An exposed β-strand poses a double chemical problem for a binder: its backbone needs hydrogen-bond partners in the proper register, while its side chains need a complementary surface to cover them. The target here, a VOC family protein from a Deltaproteobacteria bacterium, presented such a strand amid aliphatic and aromatic residues.

The target sequence was: MGKVTVTRLYHIGIPVNDLERAEKFYVDVLGMKVKGRGAGERESNRPFFELLGYWPENLRLETAKGDVEVVLFERPKPIERDWKKDSFCHTAFSTSKEDFDLALEKMKEWGVRLHLGPIGYRGGRSLYFFDSEGNYLQLGDRG

The starting minibinder was: SKKDIVYEEEENGYRLELDEDGIIYMYDEDGELILEMDISGGFQFDASDDDLPAYFFFDPDDVVLEALKPHFKDDPEIYEILVRFLKKLKELR

Here is the predicted structure of the unmutated complex.
């Protein structure tokens, strides 16, 4: 009997309090491209809407390689994120070394809240920070 | 660029330094820089404010230590040296 093979990461969902603010962050600071926007209530999602009481507004973004989608899902009601209660859970992105430097400049212009770093160890750098919504993120420079 | 060193120590052949801007440097036995780590809280702070050192509010809590650990998975002794250094910095305040 064979084993199931997961071949790649298709997309991840990131919850946000304000979709417009989050779009600006992911586009202007992290350089992601808008691929599409979620539709409102549709026949295909009506059972979920009836069960959940809403269907989230969402925005599909993609990395420069187009290999993974990042989907921002707007919460129906904003919450203050207590990221310590989610332990160390974070989403990590990678850039080239040159784009890492550019990202630092964009983060300075934005006023991004940093948690730790940059940490440069044996030629590679990592940075732990928060997006506009309080989600805990990591950026590395190993491409 | 590296600023004036405000604290330093040597352990097991590794040299660790903290500069006034809150950058930690670690050098191996051959004098090669192997770690450069910013603990100042980053570029968010207005340099025209308080006279407190850049690293004054840094706290090496469990979340920080867990974030650091994977970066040293092949070098657990370097991780332990770094952690001891960070805890000493906290004690100096």
């Amino acid at each position: 009997m064979g084993k199931v093979t997961v071949t790649r990461l298709y997309h991840i969902g990131i919850p946000v309090n304000d979709l417009e603010r989050a779009e600006k962050f992911y586009v202007d600071v992290l350089g992601m491209k808008v691929k599409g926007r979620g539709a409102g209530e549709r026949e295909s999602n009506r059972p979920f809407f009836e069960l959940l009481g809403y269907w989230p507004e969402n925005l599909r973004l993609e990395t420069a390689k187009g290999d993974v989608e990042v989907v921002l899902f707007e919460r129906p009601k904003p919450i203050e994120r207590d990221w310590k209660k989610d332990s160390f859970c974070h989403t990590a992105f990678s850039t080239s070394k040159e784009d890492f430097d550019l990202a630092l400049e964009k983060m300075k212009e934005w006023g991004v809240r940093l948690h730790l770093g940059p940490i440069g160890y044996r030629g590679g750098r990592s940075l732990y920070f928060f997006d506009s919504e309080g989600n805990y993120l990591q950026l590395g420079d190993r491409g | 660029s590296k600023k004036d060193i405000v604290y330093e120590e040597e352990e097991n052949g590794y040299r660790l330094e903290l500069d006034e801007d809150g950058i930690i440097y670690m050098y191996d036995e051959d004098g090669e820089l192997i770690l450069e780590m910013d603990i100042s809280g980053g570029f968010q702070f207005d340099a025209s404010d308080d006279d407190l050192p850049a690293y004054f509010f840094f706290d090496p809590d469990d979340v920080v230590l867990e974030a650091l650990k994977p970066h040293f998975k092949d070098d657990p002794e370097i991780y332990e040296i770094l952690v001891r250094f960070l805890k000493k910095l906290k004690e100096l305040r």

Nothing was measured experimentally; all structures and binding effects were computational predictions.

In the starting model, the binder's fourth strand paired with the target, with I34, E36 and D38 making backbone hydrogen bonds to target R122, G120 and P118. Its second helix lay across target W83, F88, L116, I119 and Y128, while binder I34, L35, F72 and I78 gathered around target Y121. This design was the initial running best.

The first mutant combined V63I, A67S, L68R and D75L, and predicted affinity fell sharply. No reliable binding pose emerged. L68R put a charge where leucine had covered target L116 and I119, and D75L removed the carboxylate that bonded to target Y121 and R122. Either could have been costly, but their effects were not separated.

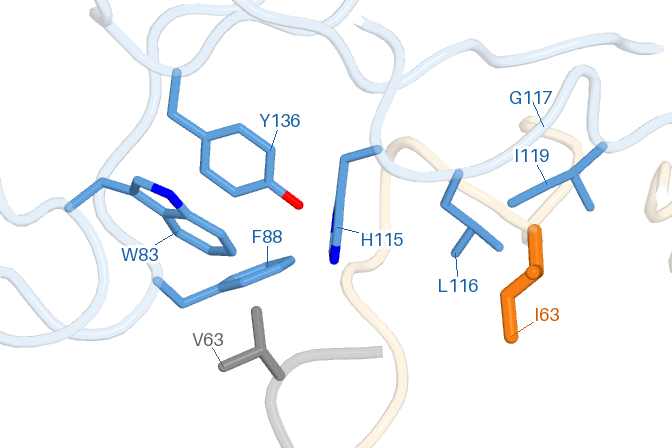
V63I is shown on the earlier design's pose, with the old side chain gray, the new one orange and target residues, including W83 and F88, blue. These views use one predicted model apiece and draw its polar contacts as dashes; only those that persist from model to model count as bonds in the text.

With I34R, F58Y, E66R and A67R, the design ranked far lower and could not be placed on the target with confidence. Binder A67, in the second helix, had sat against target Y128, where a long, charged arginine may have lacked room.

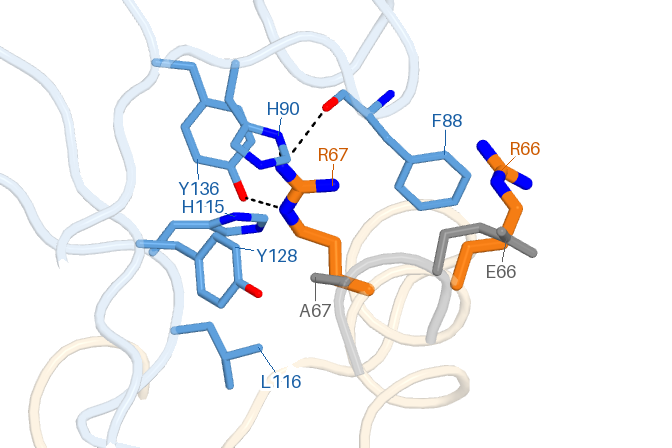
A67R and E66R are shown with target F88, H115 and Y128.

F58Y alone ranked lower than the running best. The loop phenylalanine had rested on target L116, whereas tyrosine only grazed it, and binder F43 lost its packing as well. A hydroxyl is costly to bury without a partner, which may explain why this nonpolar spot favored phenylalanine.

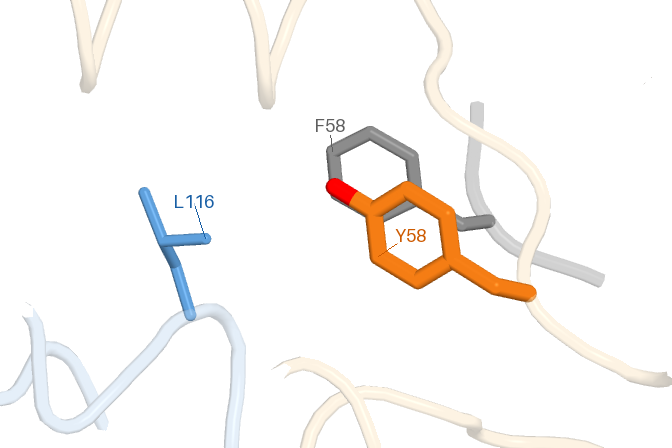
F58Y is shown beside target L116.

Predicted affinity fell steeply for D38F, F58M, D61E and L68M, which gave no dependable pose. Binder F58 and L68 had both touched target L116, and flexible methionines may have covered it less well. Exchanging a charge for an aromatic ring in the pairing strand was another possible cause.

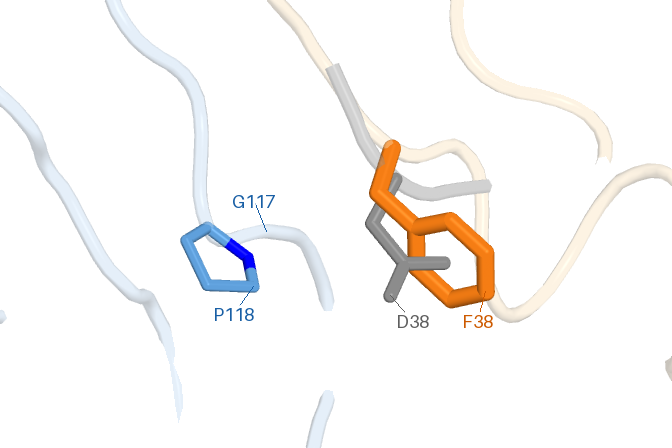
D38F is shown with target G117 and P118.

The mutant carrying I34V, L35W, F43M and Q44T ranked far lower, and its placement was uncertain. It reshaped the strand side chains against target Y121 and replaced the first-helix glutamine that had bonded to the backbone of target V112. No single replacement could be blamed.

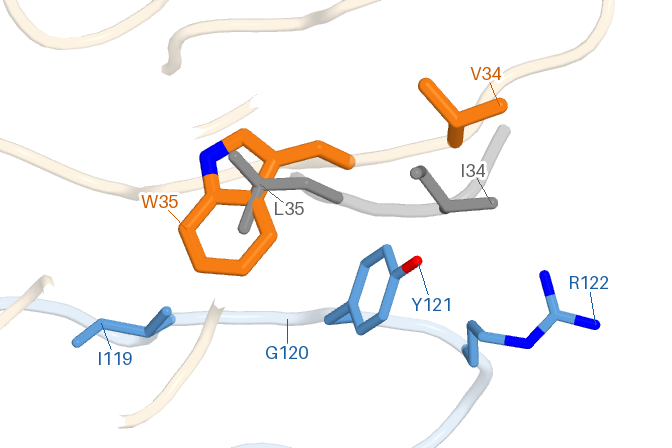
L35W and I34V are shown along target I119 through R122.

D74E left predicted affinity about the same. Neither acid made lasting contact with the target from this loop, so an extra methylene presumably mattered little. Binder D38 gained a backbone hydrogen bond to target G117, but the replacement was not kept.

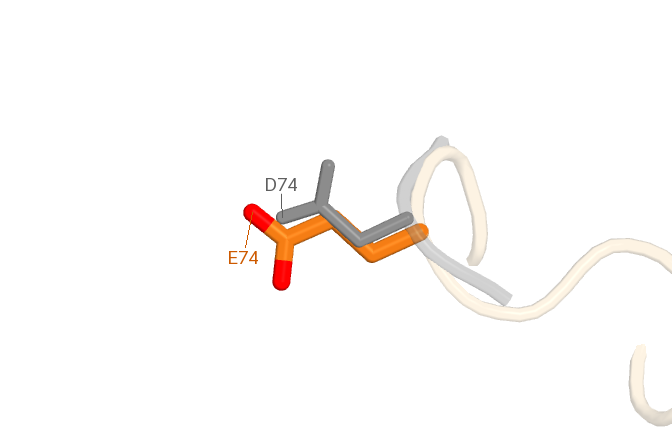
D74E is shown with no target residue near enough to draw.

Together, L35M, G41W, A67V and H71M ranked lower. Each new side chain found additional packing: W41 reached target K108 and L114, for example, and V67 added target F88 and Y136. However, the hydrogen bonds from binder positions 67 and 71 to target Y128 disappeared, as did the one from I34 to target R122. The extra nonpolar contact apparently did not repay what was lost.

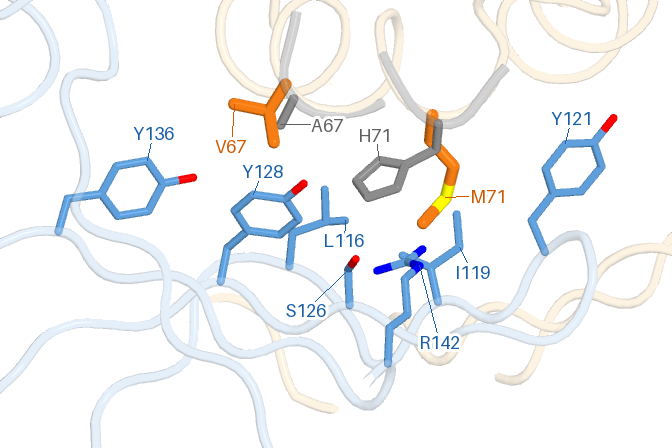
A67V and H71M are shown with target I119, Y121, Y128 and Y136.

L35V, D38W, V64H and A67F brought a large fall in predicted affinity. F67 spread across target F88, H90, H115, Y128 and Y136, but its backbone no longer bonded to Y128. The binder shifted, and both F58 and position 64 came off target L116. Bulk on this helix face may have forced the move.

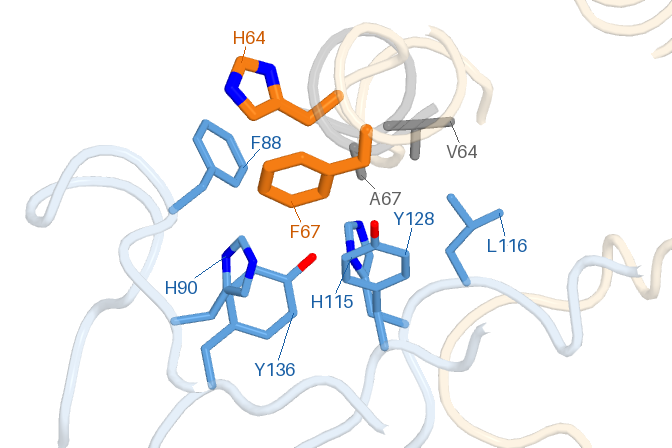
A67F and V64H are shown with target F88, L116 and Y128 among their neighbors.

The single replacement L35A ranked lower. Leucine had reached from the binder's strand onto the ring of target Y121, while alanine made only glancing contact. This suggested that position 35 needed enough hydrocarbon to cover the ring, although binder F43 also lost some packing.

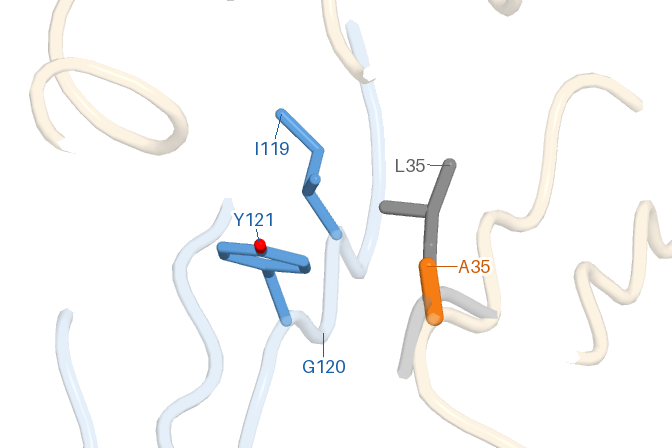
L35A is shown with target I119, G120 and Y121.

Predicted affinity fell with L35Y, E36L, F43Y and L68G. Glycine, a poor helix former, gave up the packing of L68 on target L116 and I119, and Y43 merely brushed target H115. In the altered pose, binder D59 formed hydrogen bonds to target S126 and Y128, but F58 and V64 left target L116. Uncovering that leucine was a plausible cost.

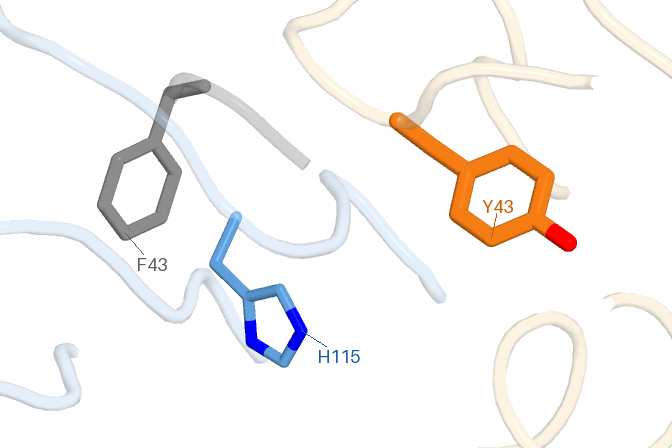
F43Y is shown near target H115, with the old binder laid onto the new pose.

V63A ranked higher and became the running best. Alanine in the second helix still lay against target W83 and F88, as valine had, and binder H71 added packing to its hydrogen bond with target Y128. Alanine favors helices more than β-branched valine does, and its smaller size may have let the helix settle against these aromatic rings. Subsequent mutants were built on this design.

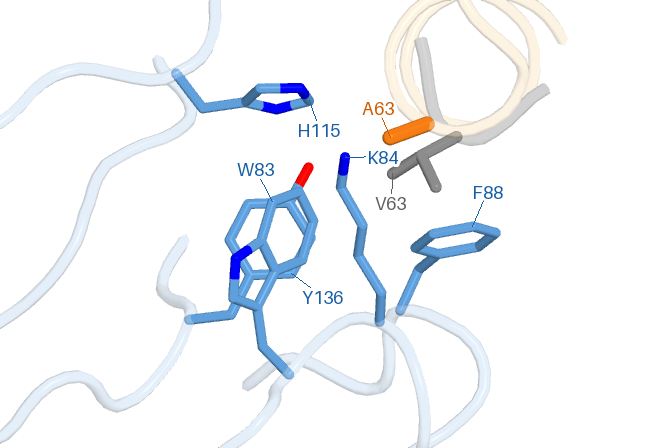
V63A is shown with target W83, K84 and F88.

With E36T, predicted affinity hardly moved, and the running best stood. The hydrogen bond to target G120 survived, as suited a bond made by the main chain. Binder I34 lost its contacts with target Y121 and R122, and M37 traded target I119 for L116, at no evident net cost.

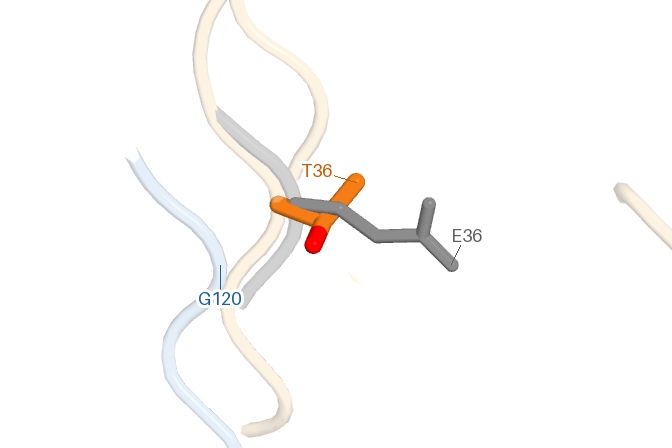
E36T is shown opposite target G120.

The combination of L35S, H71L, F72V and I78W ranked far lower, with no trustworthy pose. Binder L35, F72 and I78 had enclosed target Y121, and changing their size or polarity together probably spoiled that pocket. Leucine also could not reproduce the side-chain hydrogen bond from H71 to target Y128.

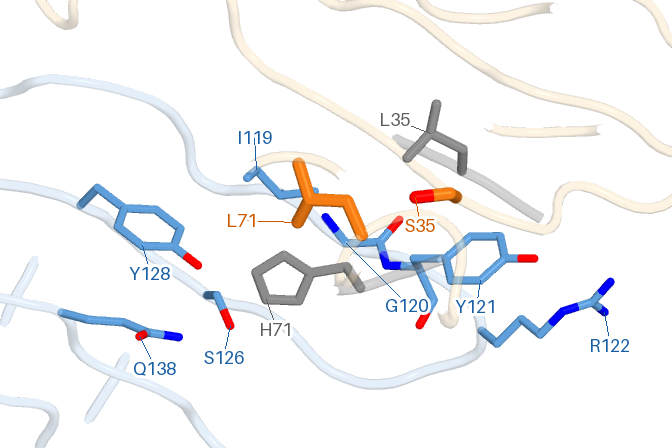
H71L and L35S are shown on the earlier design's pose with target I119, Y121 and Y128.

For F72W alone, predicted affinity fell sharply. The larger ring in the second helix kept contact with target Y121 and added I119, while binder I34 lost its contacts and F43 left target M107. Since E36T had shed the same I34 contacts harmlessly, these changes did not readily explain the size of the fall. The indole may have crowded the space around Y121.

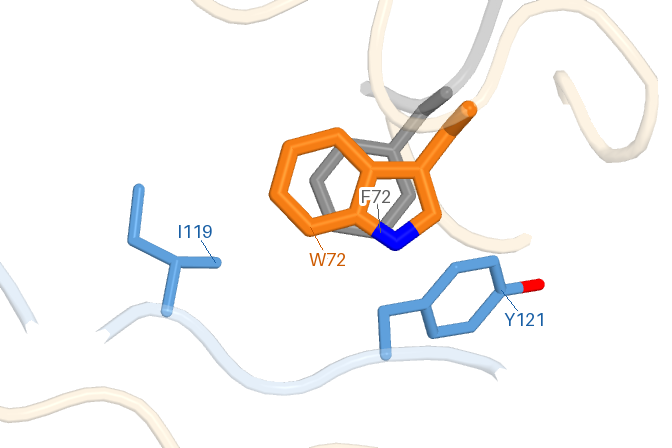
F72W is shown with target I119 and Y121.

A mutant with I34A, E36D, D38E and A63K ranked far lower. Backbone pairing persisted at positions 36 and 38, but A34 scarcely reached the target. K63 bonded to the backbone of target K84 and abandoned the packing on W83 and F88. That fitted a preference for a small nonpolar residue at 63, though the strand replacements could have contributed.

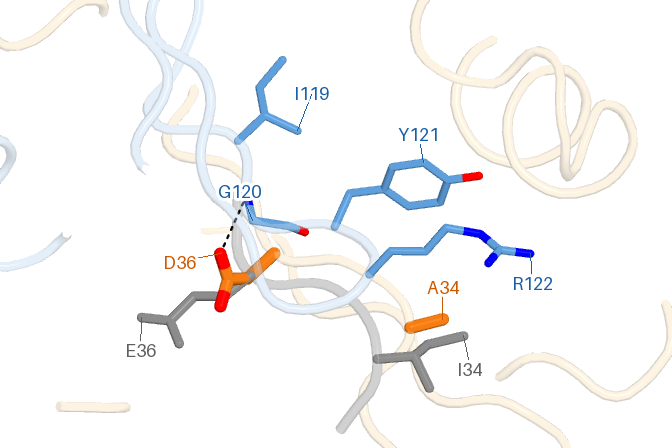
E36D and I34A are shown with target G120, Y121 and R122.

E36Q ranked about level with the running best and was not carried forward. Glutamine preserved the backbone bond to target G120, with some reshuffling of packing around target I119 and Y121. Like threonine, it suggested that the negative charge at binder position 36 was dispensable.

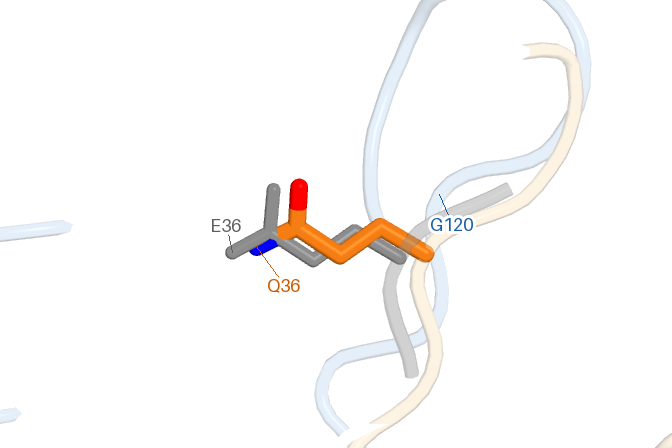
E36Q is shown beside target G120.

With G42Q, F43A, E66N and D74E, predicted affinity rose, and all four replacements joined V63A in the running best. In the first helix, A43 gave up phenylalanine's packing on target M107, K108 and L114, while Q42 only skimmed L114 and H115. N66 stayed against target F88, and E74 had no steady partner. Binder D38 gained a backbone bond to target G117 and D75 packed against target Y121, whereas I34 lost its contacts and Q44 its bond to target V112.

These contacts did not clearly account for the gain. Replacing glycine may have steadied the first helix, but only D74E had been tested alone, without effect, so the credit belonged to the group.

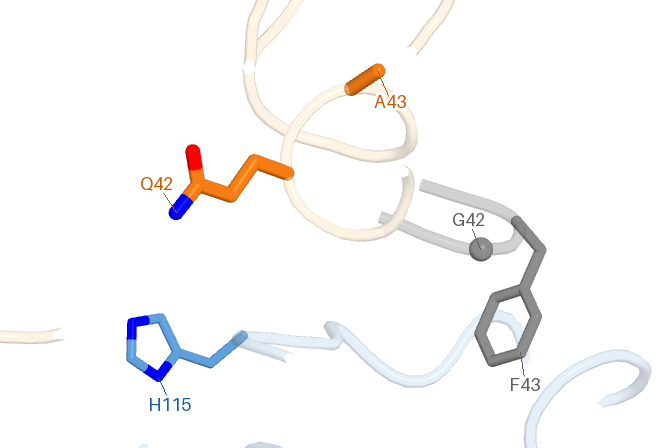
F43A and G42Q are shown near target H115, with the old binder laid onto the new pose.

F72L left the ranking essentially unchanged, so phenylalanine stayed. Leucine still packed against target Y121, and binder M37 took over from L68 in touching target L116. Set beside F72W, this suggested that position 72 needed a nonpolar side chain of moderate size, aromatic or not.

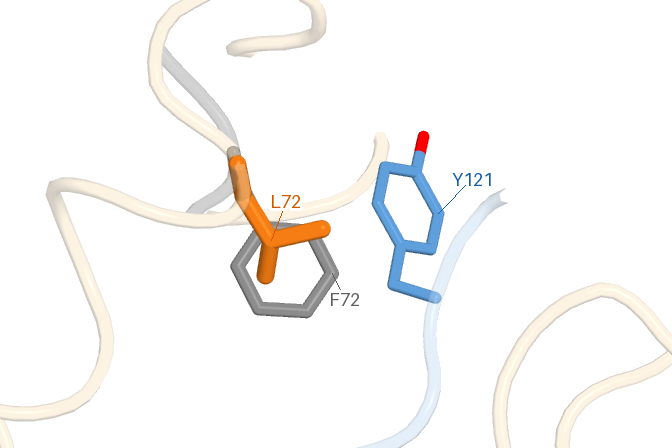
F72L is shown against target Y121.

L35F, M37Q, D38A and D61E made predicted affinity fall steeply, and no convincing pose was found. M37Q placed a polar amide where methionine had covered target I119, and D61E lengthened a loop residue that by then formed a salt bridge with target K84. Either might have hurt, as might the larger ring at 35.

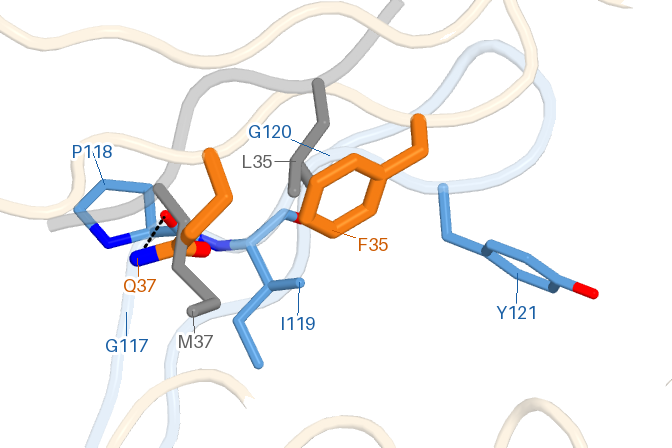
M37Q and L35F are shown along target G117 through Y121.

The best design overall carried G42Q, F43A, V63A, E66N and D74E. It ranked far higher than the start, and its interface was predicted with confidence.

Its sequence was: SKKDIVYEEEENGYRLELDEDGIIYMYDEDGELILEMDISGQAQFDASDDDLPAYFFFDPDDAVLNALKPHFKEDPEIYEILVRFLKKLKELR

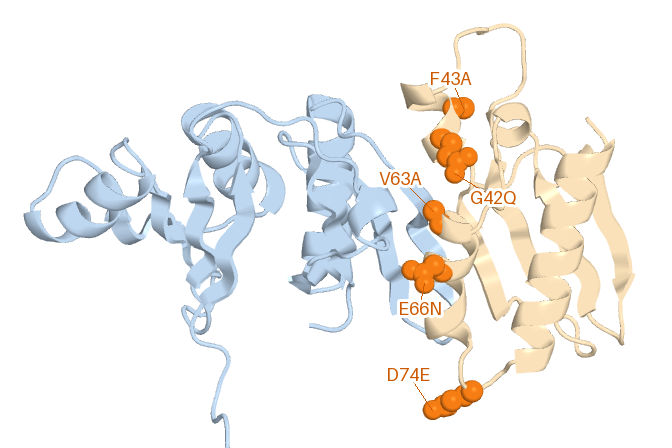
The final complex is shown with the target pale blue, the binder pale orange and the side chains that differ from the start as orange spheres.

The predictions favored a binder that paired its backbone with target G117, P118 and G120 through positions 36 and 38, with glutamate, threonine or glutamine all acceptable at 36. Around target Y121, they favored fitted nonpolar side chains: leucine at 35 and phenylalanine or leucine at 72, alongside I78. The best model also kept M37 and L68 over the target's aliphatic patch, A67 and H71 bonded to target Y128, and D61 and D75 paired with target K84 and R122, although none of these was tested alone. Against target W83 and F88, a small alanine was preferred at 63, and the large ring at binder position 43 could be given up as part of a group.

The predictions argued against tryptophan at 72, alanine at 35 and tyrosine at 58. Less directly, the combined mutants warned against bulky or charged residues on the contact face of the second helix, and against trading its hydrogen bonds to target Y128 for more packing.